# Fitting a nanobody to a beetle homeobox protein

This site sets exposed aromatic and aliphatic side chains among charged ones, so a binder must cover greasy surface without leaving buried charges unpaired. The target is a homeobox domain-containing protein from Acanthoscelides obtectus, and the binder is a 120-residue nanobody. Every structure here is predicted, and each edit's effect is inferred from a computed assessment of the interface, without measurement.

Target: MVLIYVSAPKTSNRRSRKPGLDRKPRQAYSAKQLERLETEFKLDKYLSVSKRMELSKALNLTEVQIKTWFQNRRTKWKKQLTTRLIQ

Starting nanobody: DVQLVESGGGLVQAGGSLGLSCAASGTTFGNNAVGWYRQAPGKQREMVATSVDFDLILYADSAKGRFTISRDNAKNTVYLQMNSLKPEDTAVYYCNYVEMINDDNLERYWGQGTQVTVSS

A model of the two together, with the target as the first chain:
């Protein structure tokens, strides 16, 4: 079978096909959820198991959502530090 | 009261090695940034190497491949192993600790410095 022309429509490539799981963030957090997450992050950049469970119950978020939020927040924190250290 | 005390400086021939250490009191390094800067005569102080958290290390181009930073949080100490030293590495070496107080503020702490002199 021979393709005579470039016939593939771009519509089939609109979505990412990265290997593994698609790591889309959870939908927007409420202001109260964000305030509490930022407060806890200022106290400790890494969560204990007990604190993650506490936050999950208090904020009505899964432990995975909280773990992922902290992972992303640490990345931002390291970028902020790096920028200031290089200057 | 945060204090940083460097040691290990001295006089060494070109091509030689020195190990620096910096012990902190009044705080713990934790996940914060700790590292080494240097100031040569007539030059501005420059970063040499910095360790952030357990997994991020930054080196100046002049240090890459010759210097190795390491930290021991249990001893609250940071180290700089300097190999293949050149006369251009002659400087006062300063331990630096940086702590983010909040999103907008950080504190910097410096040691008194230790002299490294590399003779040809």
């Amino acid at each position: 079978m021979v393709l005579i022309y470039v016939s593939a429509p771009k519509t089939s490539n609109r979505r990412s096909r990265k290997p593994g799981l698609d790591r889309k963030p959870r939908q927007a957090y409420s202001a109260k959820q964000l305030e509490r997450l930022e407060t806890e992050f200022k106290l400790d950049k890494y969560l204990s198991v007990s604190k993650r469970m506490e936050l999950s119950k208090a904020l009505n978020l899964t432990e995975v959502q909280i773990k992922t939020w902290f992972q992303n927040r640490r990345t931002k924190w390291k970028k902020q530090l790096t920028t200031r250290l290089i200057q | 009261d945060v204090q940083l005390v460097e040691s290990g400086g001295g006089l060494v021939q070109a091509g030689g090695s020195l190990g620096l250490s910096c012990a902190a009191s009044g705080t713990t390094f934790g996940n914060n940034a700790v590292g080494w800067y240097r100031q040569a005569p007539g030059k501005q102080r420059e970063m040499v190497a910095t360790s952030v958290d357990f997994d991020l290390i930054l080196y100046a181009d002049s240090a890459k491949g010759r210097f190795t930073i390491s930290r021991d949080n249990a001893k609250n100490t940071v180290y700089l192993q300097m190999n293949s030293l050149k006369p251009e590495d002659t400087a006062v070496y300063y331990c630096n600790y940086v702590e983010m107080i909040n999103d907008d503020n950080l504190e910097r702490y410096w040691g008194q410095g230790t002299q490294v002199t590399v003779s040809s």

Numbering runs sequentially along each chain, with no antibody scheme. Each round edits the incumbent, the best design so far. Edited residues are the binder's, and the partners they contact are the target's.

## CDR2 and the target's aromatic patch

Round 1. In CDR2, D53 hydrogen-bonds to the target's Y46, forms a salt bridge with K78 and lies against both and W77. What does D53E do?

Result: Predicted binding is much weaker, and the variant cannot be placed reliably. The charge is unchanged, so the extra length may be the problem.

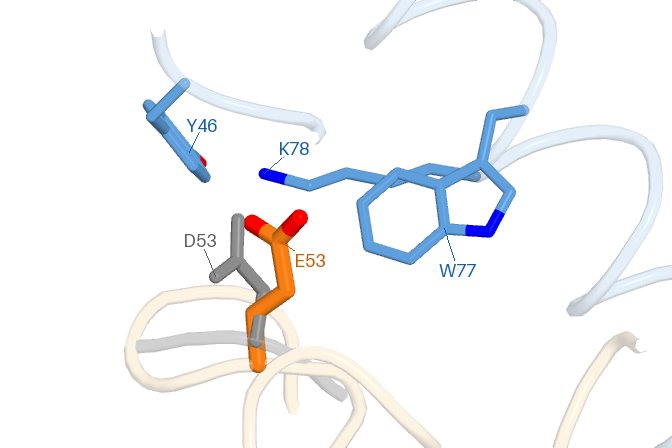
D53E overlaid on the earlier pose beside Y46, W77 and K78, with the old side chain gray, the new one orange and target residues blue. Only one of the repeated predictions is pictured each time, with dashes for its possible hydrogen bonds; some don't hold up in repeat predictions, and the text doesn't count them.

Round 2. How does D53L fare, offering a hydrocarbon to the same three target residues?

Result: It underperforms in silico, again with an uncertain pose. Like glutamate, leucine may be too bulky here.

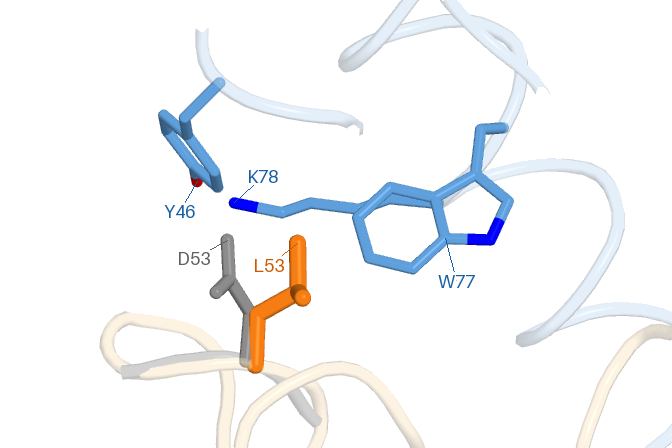
D53L overlaid on the earlier pose near target Y46, W77 and K78.

## The target's loop, strand and helix

Round 3. Neither G30 in CDR1 nor Y59 in CDR2 keeps a steady contact with the target. What follows from G30R with Y59I?

Result: Computed binding goes up, and both edits enter the incumbent. R30 forms a salt bridge with D44, while I59 touches Y5 and makes a backbone-to-backbone hydrogen bond with L3 in the target's N-terminal strand. Either anchor could explain the gain.

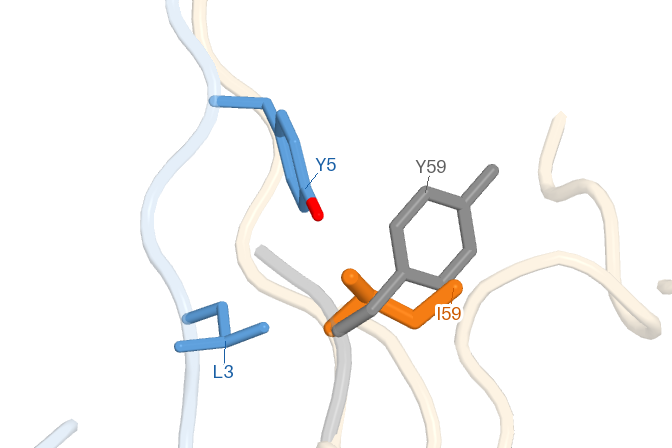
Y59I beside target L3 and Y5, with the old binder overlaid on the new pose.

Round 4. M100 in CDR3 rests on the target helix at W77, Q80 and L81. Does M100L matter?

Result: Predicted binding is essentially unchanged, so the incumbent stays. Leucine retains W77 and Q80 but loses L81, and seems an adequate hydrophobic substitute.

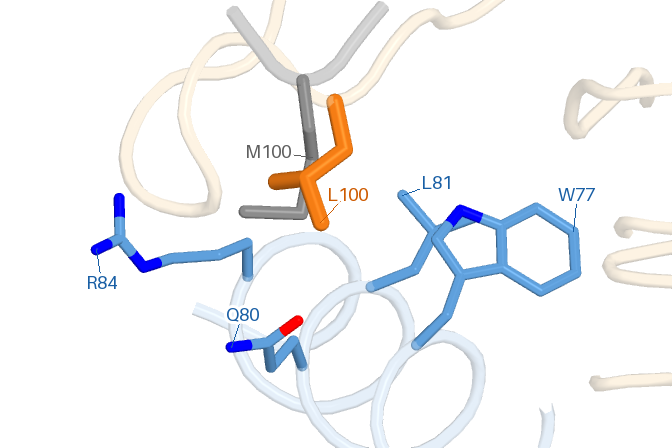
M100L with target W77, Q80, L81 and R84.

Round 5. In CDR3, D103 hydrogen-bonds to Q80 and, through its backbone, to R84, while L106 touches L81 and R84. What about D103N with L106F?

Result: The pair performs about as well as the incumbent in silico and is not kept. N103 has no lasting contact, whereas F106 meets W77, Q80 and L81. A loss and a gain may cancel.

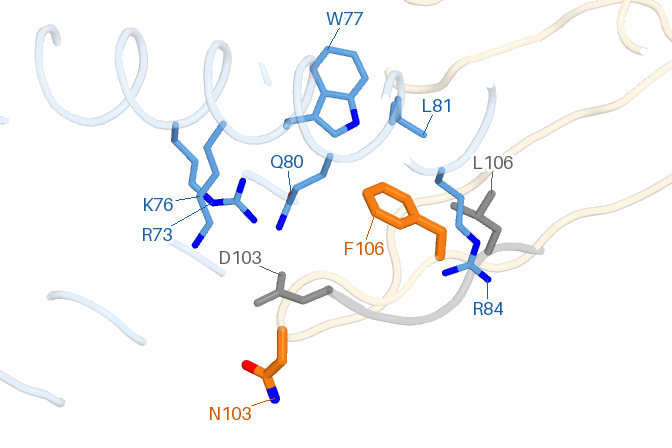
L106F and D103N with target R73, K76, W77, Q80, L81 and R84.

Round 6. N31 in CDR1 nestles against D44 and K45, hydrogen-bonding to the former and the latter's backbone. M100 still lies on W77, Q80 and L81. How do N31Y and M100R fare together?

Result: This is expected to be a far weaker binder, and no dependable pose emerges. Tyrosine could crowd the target loop, or arginine could suit the greasy helix face poorly; the two effects cannot be separated.

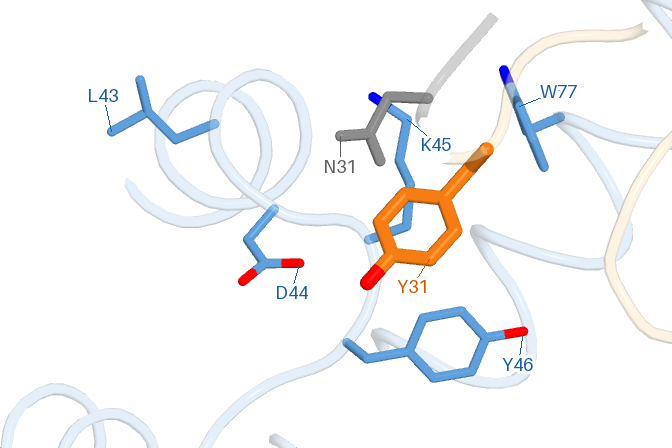
N31Y with target L43, D44, K45, Y46 and W77.

## Along CDR2

Round 7. D53 still engages Y46, W77 and K78. What happens when D53G removes its side chain?

Result: Computed binding goes down. Glycine only grazes Y46 and W77, and the salt bridge is gone. It probably leaves a gap and loosens the loop.

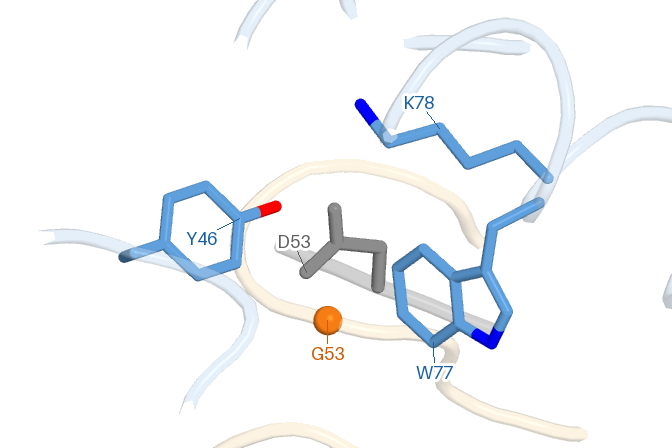
D53G with target Y46, W77 and K78.

Round 8. How does D53P compare, trading those same aspartate contacts for a ring?

Result: It outperforms the incumbent in silico and replaces it. P53 sits against W77, and the binder's R30, V52 and F54 gain contacts with the target's Y46, W77 and K45, respectively. The salt bridge is therefore dispensable. A compact, rigid residue may shape the loop better than flexible glycine or the longer glutamate and leucine.

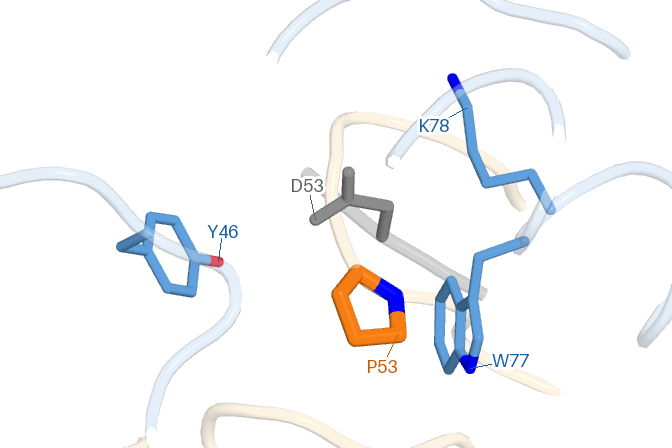
D53P with target Y46, W77 and K78.

Round 9. F54 lies among K45, Y46, R74, W77 and K78, and its backbone hydrogen-bonds to K78. What is the effect of F54R?

Result: Predicted binding is far weaker. R54 keeps only Y46, touching it and bonding to it through the binder backbone. A positive charge is probably unwelcome among three basic side chains.

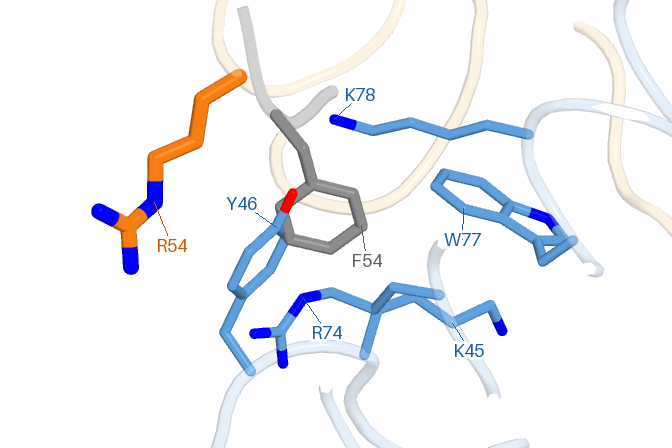
F54R with target K45, Y46, R74, W77 and K78.

Round 10. What if F54W puts a larger aromatic ring into that pocket?

Result: Computed binding drops sharply. W54 reaches the other four residues but loses K78, and the binder's R30 and N31 lose their bonds to the target's D44. The pocket seems sized for phenylalanine, with extra bulk disturbing CDR1.

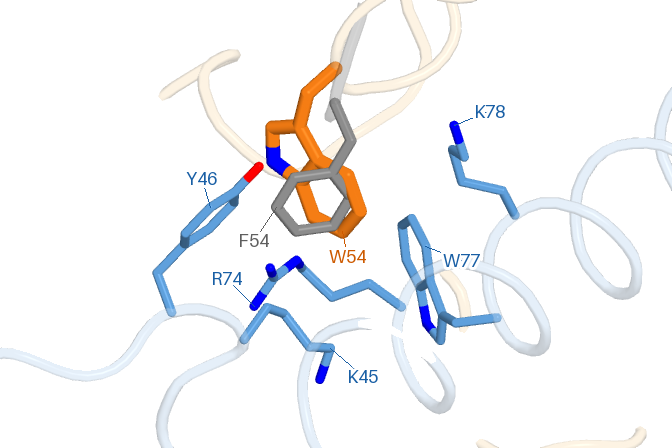
F54W with target K45, Y46, R74, W77 and K78.

Round 11. In the incumbent, I59 only brushes V2, L3 and I4, and V98 in CDR3 touches L85. How do I59W and V98Q fare together?

Result: The variant is expected to be a weaker binder. W59 finds no stable partner, while Q98 still meets L85. Bulk beside the strand or polarity against leucine could be responsible.

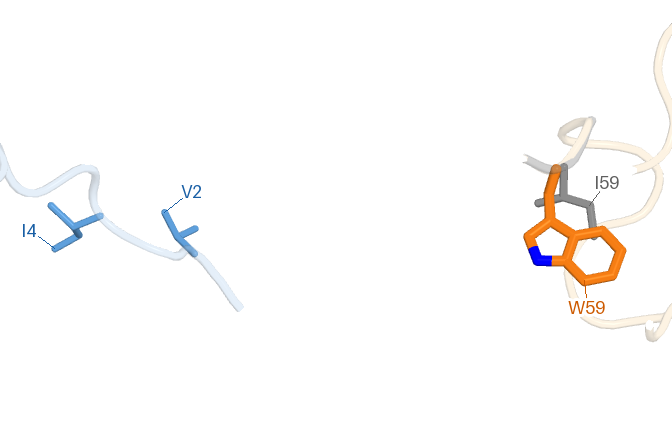
I59W with target V2 and I4.

## CDR3 and CDR1 at the edges of the site

Round 12. D104 in CDR3 holds the target's R84 by a salt bridge and a hydrogen bond from its own backbone. What does D104W do?

Result: Computed binding holds level, and the edit is not kept. The backbone bond survives without the salt bridge, suggesting that this charge pair adds little.

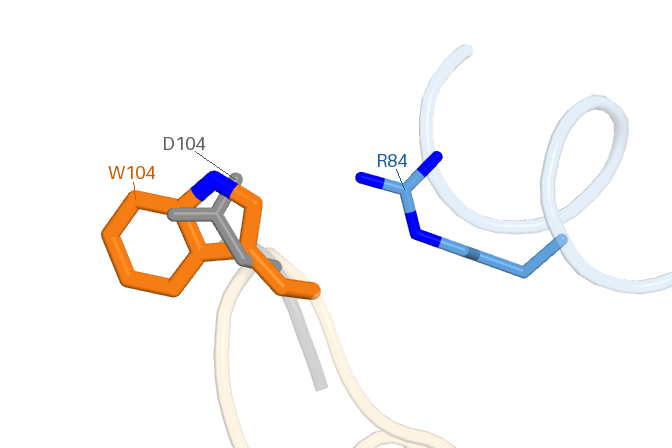
D104W with target R84.

Round 13. T28 in CDR1 has no persistent target contact. What comes of T28R?

Result: Predicted binding is stronger, giving a new incumbent. R28 hydrogen-bonds to the backbones of K42 and L43 and lies along L43. Arginine probably has the reach and the donors to satisfy carbonyls at the end of this target helix.

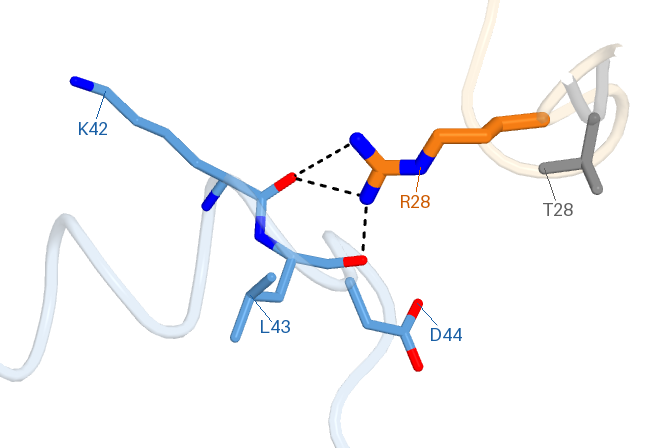
T28R with target K42, L43 and D44.

Round 14. With R28 bonded to K42 and L43, how does R28Y compare?

Result: It underperforms in silico. Tyrosine makes no steady contact, and the binder's N31 loses its hydrogen bond to D44. Size alone apparently cannot replace arginine's donors.

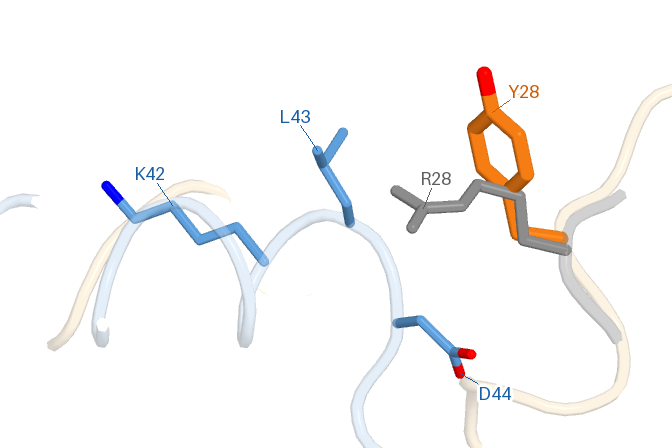
R28Y with target K42, L43 and D44.

Round 15. M100 now touches just Q80 and L81. What does M100L do in this setting?

Result: Predicted binding again stays about the same, and methionine remains. Leucine keeps both contacts, so either hydrophobic side chain seems to serve.

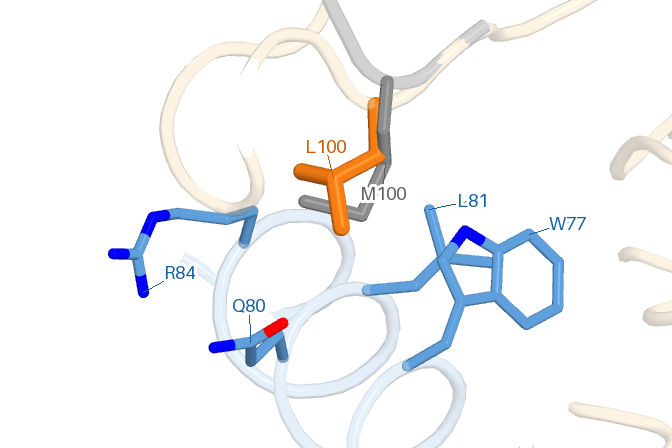
M100L with target W77, Q80, L81 and R84.

Round 16. R30 forms a salt bridge with D44 and leans on Y46. What is the effect of R30S?

Result: The variant is expected to be a much weaker binder. Serine reaches neither partner, and the binder's R28 and N31 lose bonds to L43 and D44, respectively. This single edit suggests that R30 anchors the surrounding CDR1 network.

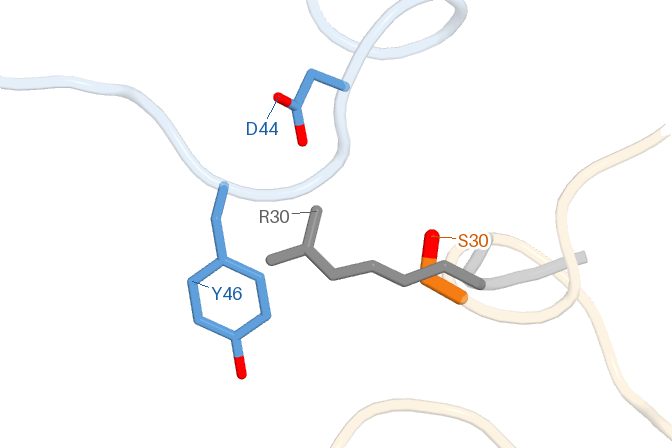
R30S with target D44 and Y46.

Round 17. N31 touches D44 and K45 and hydrogen-bonds to both. How does the smaller polar side chain of N31S fare?

Result: Computed binding goes down. Serine preserves both hydrogen bonds but loses the close fit against D44, and the binder's R28 loses its bond to the L43 backbone. Asparagine may fill this space better.

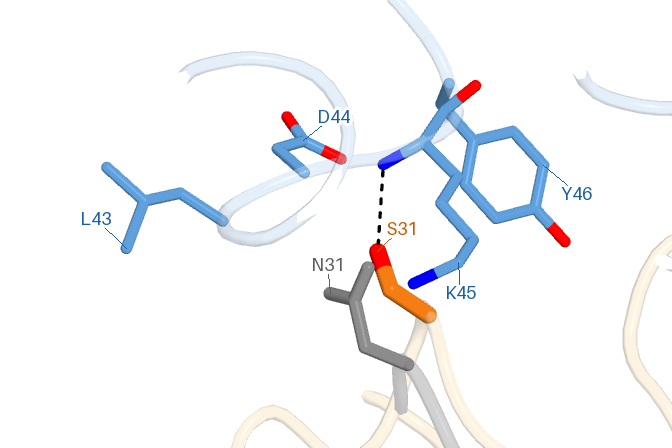
N31S with target L43, D44, K45 and Y46.

## What this target wants

The best design is the round 13 incumbent, carrying T28R, G30R, D53P and Y59I. Its modelled interface is confident, and its predicted binding is far stronger than that of the starting nanobody.

Final nanobody: DVQLVESGGGLVQAGGSLGLSCAASGTRFRNNAVGWYRQAPGKQREMVATSVPFDLILIADSAKGRFTISRDNAKNTVYLQMNSLKPEDTAVYYCNYVEMINDDNLERYWGQGTQVTVSS

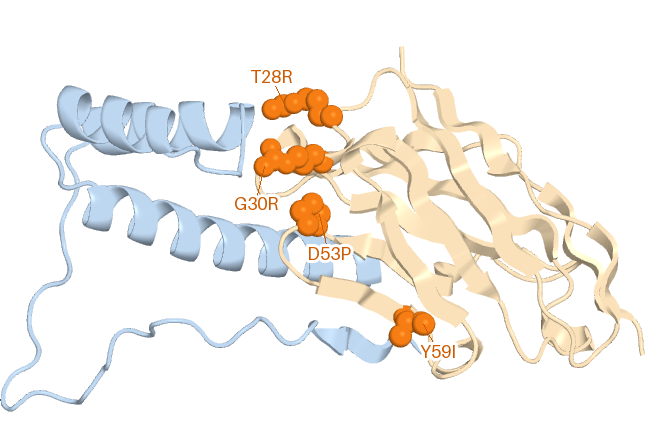
The final complex, with the target pale blue, the binder pale orange and side chains that differ from the start as orange spheres.

In CDR1, the predictions favor arginine at 28 for the target's K42 and L43 backbones, arginine at 30 for D44, and asparagine at 31 against D44 and K45. In CDR2, they favor proline at 53 against W77 and phenylalanine at 54 in the basic, aromatic pocket. Isoleucine at 59 lies beside the target's strand, though it was never tested alone.

CDR3 covers the target helix around Q80 to L85 and appears more tolerant: methionine or leucine serves at 100, and the charge at 104 is optional.

The predictions argue against serine at 30 or 31, tyrosine at 28, longer side chains or glycine at 53, and positive charge or extra bulk at 54.